Fitting a nanobody to a helical patch on a SpoIIAA-like protein

How do you cover a greasy patch of protein while satisfying the charges around it? That is the problem posed by this site on a SpoIIAA-like protein from Pontibacter. Its helices and an adjoining loop present leucine, alanine, methionine and isoleucine among glutamates, arginines and lysines. Burying nonpolar surface is generally favorable, but taking water away from a charged group is costly unless it gets a new partner.

The target sequence is: MILLQNSILRLEYNPATDILQVRYPDLQRYHLSEIRHSLQIMVETIRNYDVRKLMLDARTTSIEIEEEENRQLTLELAGMLSKTRLTKVARVQPSDPEKESRAQRNIEAARKAGILNYEVGTFTTPEEALIWLKA

The starting binder, a nanobody, is: QVQLQESGGGLVQAGGSLRLSCAASGSISGAYRTGWYRQAPGKQRELVAAIFSSGMILYANSVKGRFTISRDNAANTVYLQMNSLKPEDTAVYYCNVLRLGDDDDLVAYWGQGTQVTVSS

A model of the two together, with the target as the first chain:
Amino acid sequence: MILLQNSILRLEYNPATDILQVRYPDLQRYHLSEIRHSLQIMVETIRNYDVRKLMLDARTTSIEIEEEENRQLTLELAGMLSKTRLTKVARVQPSDPEKESRAQRNIEAARKAGILNYEVGTFTTPEEALIWLKA
Amino acid sequence: QVQLQESGGGLVQAGGSLRLSCAASGSISGAYRTGWYRQAPGKQRELVAAIFSSGMILYANSVKGRFTISRDNAANTVYLQMNSLKPEDTAVYYCNVLRLGDDDDLVAYWGQGTQVTVSS
């Protein structure tokens, strides 16, 4: 079922599995405030529906903002997600060993900083992510 | 490298106030997130308040309306104003800074902590 759809986000929820699937939005500088607002709405929707499992699918996401801005946005989102009842967050992205290695180090740093109170998994296909989320 | 030093802790009666400071020996102007955590004996460390570089602020539900986090980038200092203190606020308070290290990886820096004791 679709919990929310606008020009930036489409939230697809499966009540049988308690999994919310979201295509991560394209990140464009001139729309960044709208993207932040939409992500805040996503977090509020997760809280209101008591969603426990999230898939963020970035396989087709274009990133047109500076790395520093993207890092800031990602950390803010992680902080907001920690105020929900999520237990697992799956990231689905293209295979890229260098980016995957950096992402793992950044996830560990966020965990050491006390931001993360849910498990984070990284996958290259939605099918693998769904198996992990259902476990 | 960033070294963090907390100060301003101490003994206070319930209903009282304290202001904690966290002075950084290095620049915090590039920090993505600065925050305060606390740990009471026998309990897990918990978030109290965090402020992000964008100005977004998060508070623990238990301190909302009583505590205020702020940051002075020019002074390299993070503050926690603690009002209407309760015995349940008794803990060691730690400041935390999350920023880039030398290799473009995120690094979490922690202070050594300052004791806050609230007597009934």

Every structure and binding change here is computed rather than measured, and reflects how a predictive model judges each interface. Each candidate is a mutation of the baseline, the best design so far. Residues are numbered sequentially along each chain, not by an antibody scheme.

Is the D103I candidate predicted to bind more poorly than the baseline? Yes, far more poorly. The binder's Asp103, in the CDR3 loop, has no steady contact with the target, yet with isoleucine there the complex cannot be modelled reliably. The contacts do not explain this, though the loop may need a polar residue facing water.

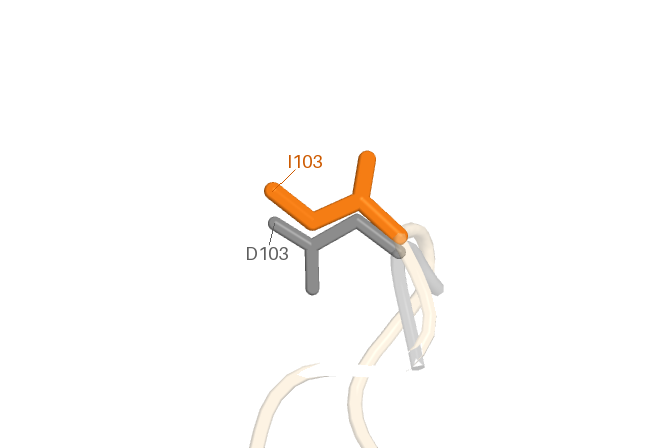
The binder's D103I mutation, with the old side chain gray and the new one orange; target residues, blue in close-ups, are too distant to appear. Dashes in these pictures mark polar contacts in a single prediction; the description keeps to bonds found in a majority of the models.

Does L106I lose or gain predicted affinity? It loses affinity. Leu106 in the binder's CDR3 rests against the target's Arg71, Leu75 and Asn106, and its backbone hydrogen-bonds to that asparagine. Isoleucine gives up both the Arg71 contact and this bond, while the binder's Tyr32 and Tyr37 also lose hydrogen bonds. Branching closer to the backbone seems to shift the fit well beyond the mutation.

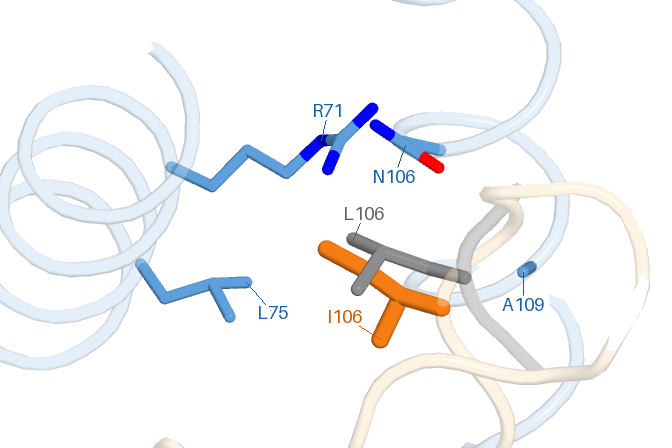
L106I beside the target's Arg71, Leu75, Asn106 and Ala109.

Does modelled binding get worse or better with V107L? Much worse. The binder's Val107, in CDR3, only grazes the target's Ala109, and the leucine version has no dependable placement on the target. With so little contact to lose, valine may matter mainly for loop shape.

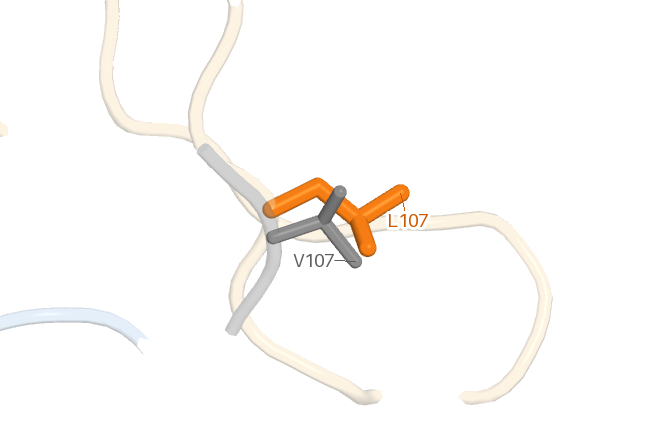
V107L, with no target residue near enough to show.

Is Y32F worth pursuing? No, it is predicted to bind far worse. Tyr32 in the binder's CDR1 lies against the target's Glu68, Arg71, Gln72 and Leu75 and hydrogen-bonds to Arg71. Phenylalanine removes only the hydroxyl, yet the arrangement of the complex becomes uncertain. That suggests this largely polar neighborhood needs a polar tip on the ring.

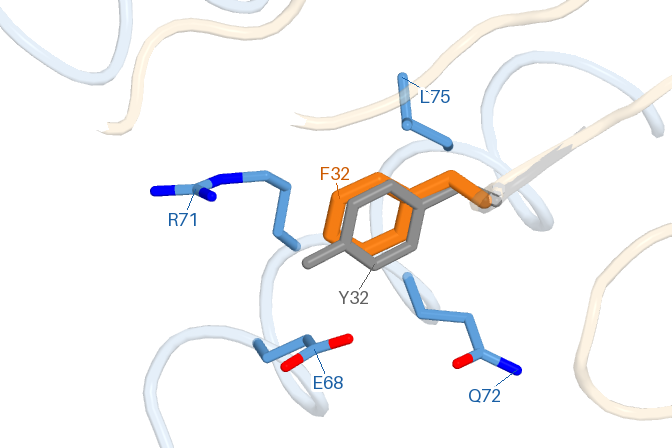
Y32F with the target's Glu68, Arg71, Gln72 and Leu75.

Should we expect V107I to bind more weakly than the baseline? Yes, the predicted drop is large. Isoleucine keeps valine's branching and adds a single carbon to this CDR3 position, but the light touch on the target's Ala109 gives way to an unreliable model. Both larger side chains fare badly, so space may be tight.

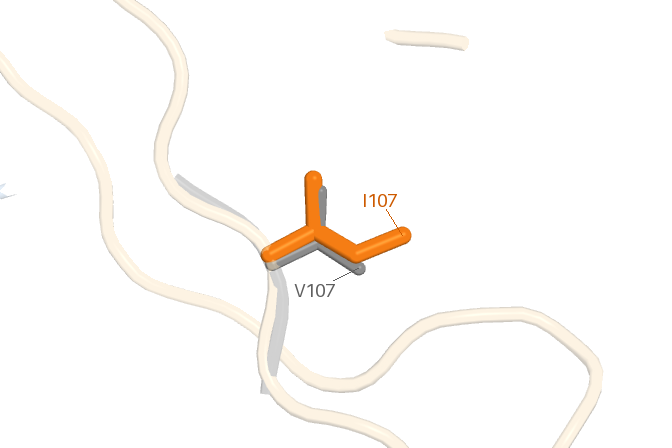
V107I, with no target residue within drawing range.

Is affinity expected to fall or rise with L100F? It falls sharply in the prediction. The binder's Leu100, in CDR3, leans on the target's Arg71, and with phenylalanine no convincing complex emerges. Aromatic rings often stack well on arginine, but this spot may lack room for one.

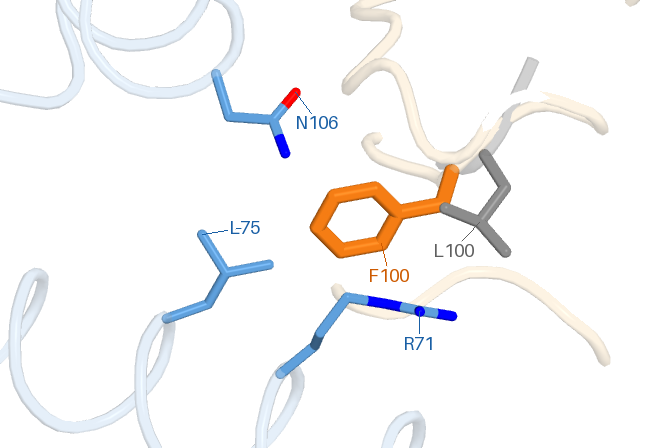
L100F near the target's Arg71, Leu75 and Asn106.

Does L98I make predicted binding worse or better? Far worse. Leu98 in the binder's CDR3 covers the target's nonpolar Leu75, Ala109 and Ala113. Isoleucine leaves the binding orientation in doubt despite being just as large and greasy, which points to shape as the requirement.

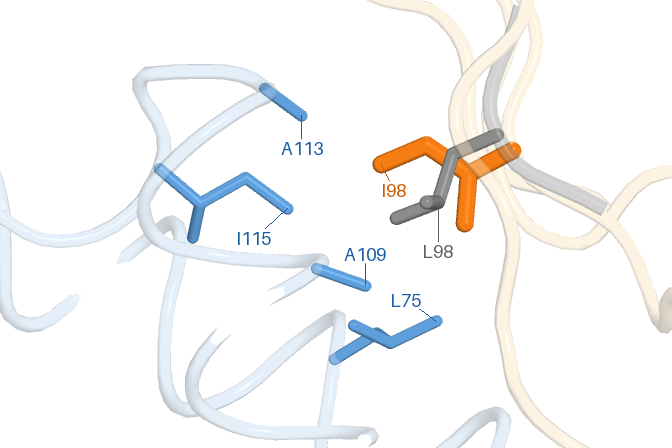
L98I among the target's Leu75, Ala109, Ala113 and Ile115.

Is Y32R a mutation to keep? No, computed binding is much weaker. Arginine in CDR1 could in principle pair with the target's Glu68, but no trustworthy arrangement replaces the tyrosine's packing and hydrogen bond. Losing the ring and putting a positive charge near the target's Arg71 may both hurt.

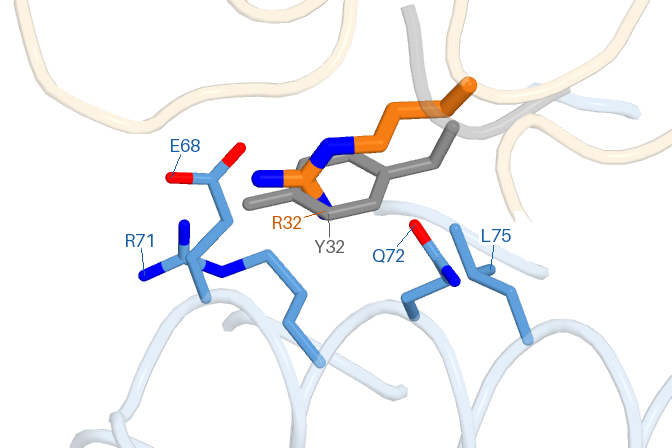
Y32R with the target's Glu68, Arg71, Gln72 and Leu75.

Does F52E bind more poorly than the baseline in the model? Yes, by a wide margin. Phe52 in the binder's CDR2 sits against the target's Leu75 and Glu76, whereas the glutamate candidate cannot be placed with confidence. An acid probably covers the leucine poorly and repels Glu76 as well.

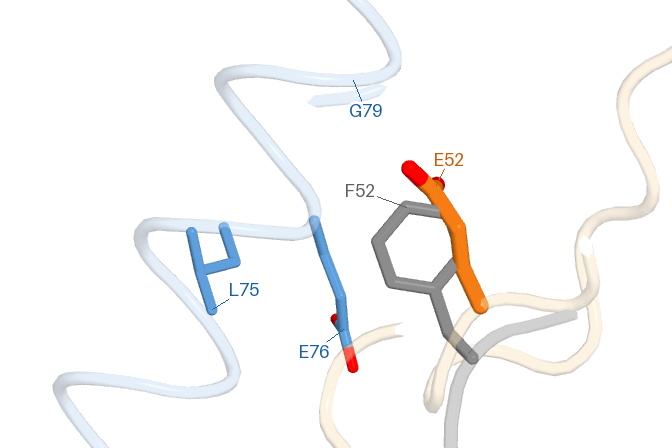
F52E facing the target's Leu75, Glu76 and Gly79.

Does M56Y lose or gain affinity? It is predicted to lose affinity. The binder's Met56, in CDR2, touches the target's Glu76 and Met80, while tyrosine keeps only Met80. Farther away, the binder's Leu98 parts from the target's Ala109, and its framework Trp110 from the target's Lys112 and Ala113. A rigid ring in place of a flexible chain may tilt the nanobody.

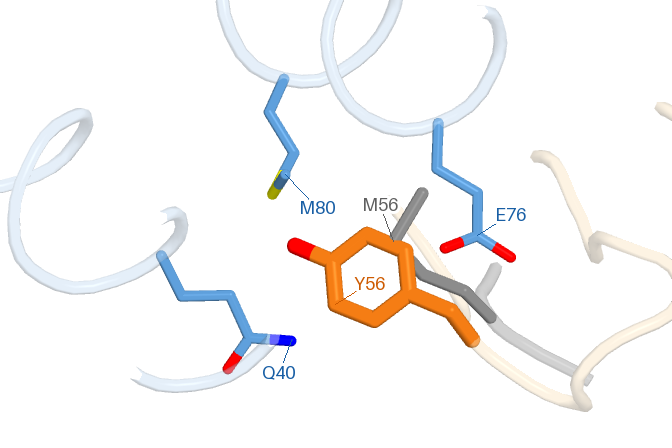
M56Y beside the target's Gln40, Glu76 and Met80.

Is binding expected to get worse or better with L98Y? Much worse, the model says. Leucine's fit against the target's Leu75, Ala109 and Ala113 is replaced by no reliable complex. Tyrosine is probably too bulky and polar, and together with the isoleucine result it suggests a closely fitted CDR3 position.

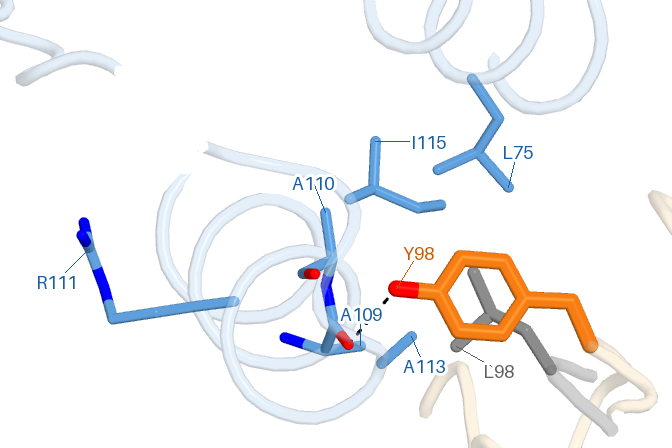
L98Y among target residues including Leu75, Ala109, Ala113 and Ile115.

Is I57T worth pursuing? Yes, it is predicted to bind better, and it becomes the baseline. Neither isoleucine nor threonine at this CDR2 position makes steady contact with the target, so the contacts offer no explanation. A smaller, more polar side chain may suit the nanobody's own surface between Met56 and Leu58, which both reach the target.

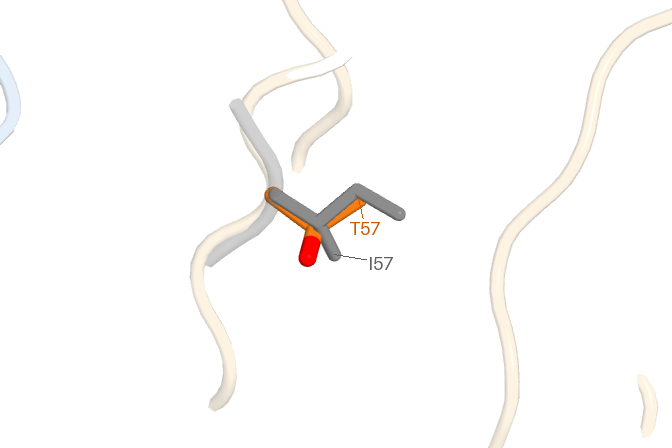
I57T, with no target residue close enough to appear.

Is R33Y predicted to bind more poorly than this new baseline? No, it binds more strongly in the model and is carried forward with I57T. In the I57T design, the binder's Arg33, in CDR1, touches the target's Ile115 and hydrogen-bonds to the backbone of its Ala113. Tyrosine keeps the Ile115 contact without that bond, so no added contact explains the gain. A neutral ring may simply be easier to bury here than a charge.

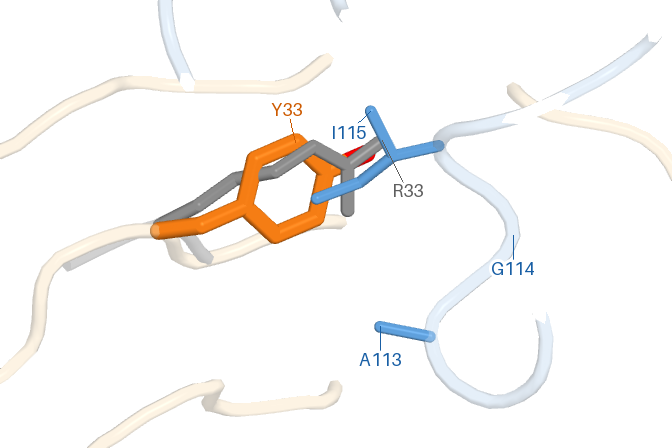
R33Y next to the target's Ala113, Gly114 and Ile115.

Does Y32V lower or raise computed affinity? It lowers it. Valine in CDR1 still reaches the target's Leu75, but loses tyrosine's contacts with Glu68, Arg71 and Gln72, including the hydrogen bond. It appears too short and nonpolar to serve that stretch of helix.

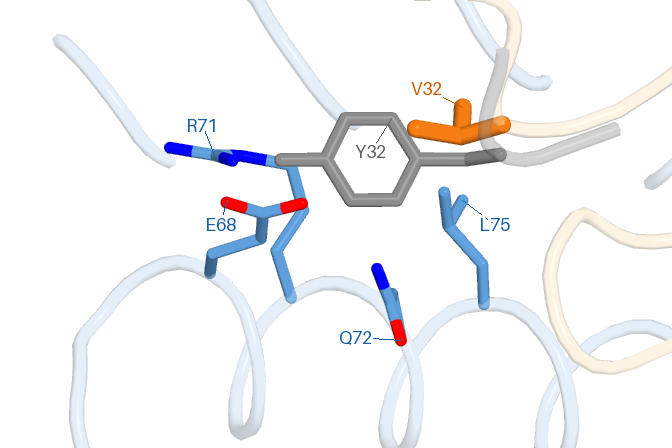
Y32V with the target's Glu68, Arg71, Gln72 and Leu75.

Does predicted binding worsen or improve with Y33V? It worsens greatly. The binder's Tyr33 rests on the target's Ile115, while valine makes no lasting contact. The binder's Asn96 also loses its hydrogen bond to the target's backbone at Ala113. This CDR1 position seems to need a longer reach.

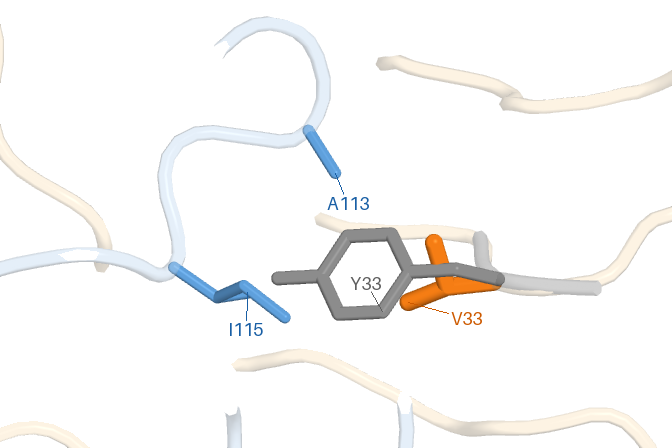
Y33V near the target's Ala113 and Ile115.

Is Y33F worth taking forward? No, it is expected to bind far worse. Phenylalanine keeps the contact with the target's Ile115 and adds Ala113, and the binder's Leu106 now touches the target's Ala109. However, hydrogen bonds disappear from the binder's Tyr37 to the target's Gly114, and from the Leu106 backbone to the target's Asn106. The hydroxyl of Tyr33 may support that geometry indirectly, and extra nonpolar contact apparently cannot compensate.

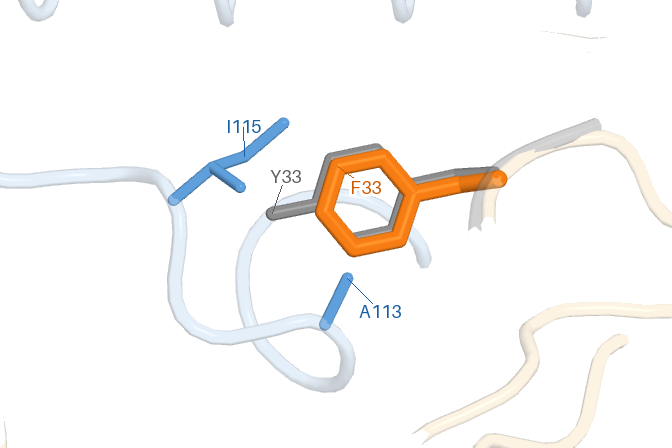
Y33F near the target's Ala113 and Ile115.

Should we expect L106W to bind more weakly than the baseline? Yes, the predicted loss is large. Tryptophan in CDR3 still meets the target's Arg71, but trades leucine's hold on Leu75 and Asn106 for packing against Arg105 and Ala109 and hydrogen bonds to Arg105 and Lys112. Meanwhile, the binder's Asp105 loses its salt bridge to the target's Arg105, and the binder's Ala108 leaves the target's Ala113. The big ring seems to find new partners by displacing the loop.

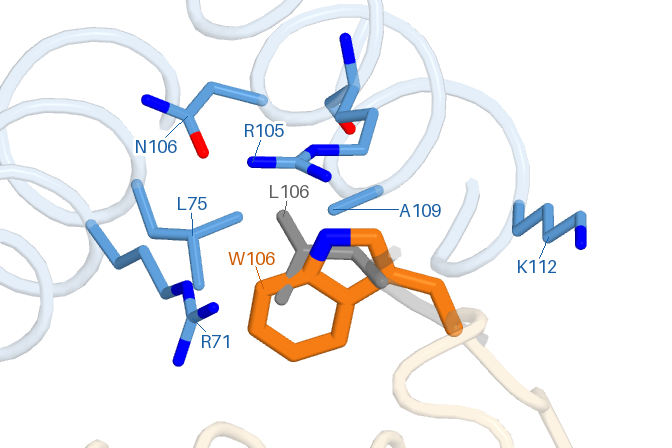
L106W among the target's Arg71, Leu75, Arg105, Asn106, Ala109 and Lys112.

The best design carries I57T and R33Y. It is predicted to bind far better than the starting nanobody, and its interface is modelled with confidence.

Its sequence is: QVQLQESGGGLVQAGGSLRLSCAASGSISGAYYTGWYRQAPGKQRELVAAIFSSGMTLYANSVKGRFTISRDNAANTVYLQMNSLKPEDTAVYYCNVLRLGDDDDLVAYWGQGTQVTVSS

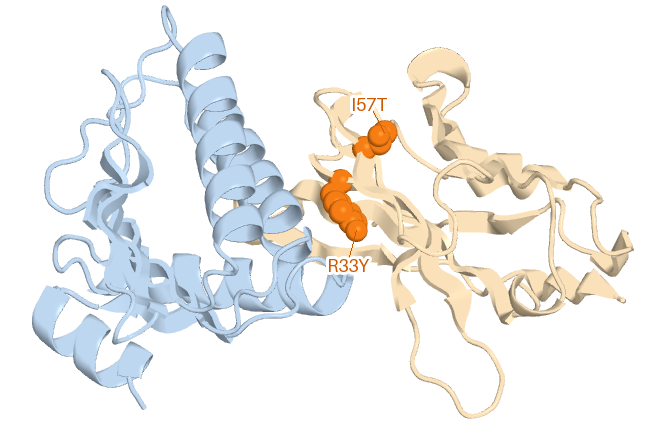
The final complex, with the target pale blue, the binder pale orange and the I57T and R33Y side chains as orange spheres.

What does this target want from a binder? At the nonpolar center, around the target's Leu75, the predictions favor leucines at binder positions 98 and 106 and phenylalanine at 52, flanked by leucine at 100 and flexible methionine at 56. They also favor both CDR1 tyrosines, with Tyr32 hydrogen-bonding to the target's Arg71 and Tyr33 resting on its Ile115.

Polar contacts surround that center in the final model. The binder's Ser53 and Ser54 hydrogen-bond to the target's Gln72 and Glu76, the binder's Asp105 pairs with the target's Arg105, and the binder's Tyr37, Asn96 and Trp110 hold the target's backbone from Lys112 to Gly114. These binder positions are untested, so their importance is inferred from the structure.

Positions with little or no contact matter too, with threonine favored at binder position 57, aspartate at 103 and valine at 107. The predictions argue against enlarging or rebranching the CDR3 leucines and Val107, removing either CDR1 tyrosine's hydroxyl or ring, and putting a like charge beside the target's Arg71 or Glu76.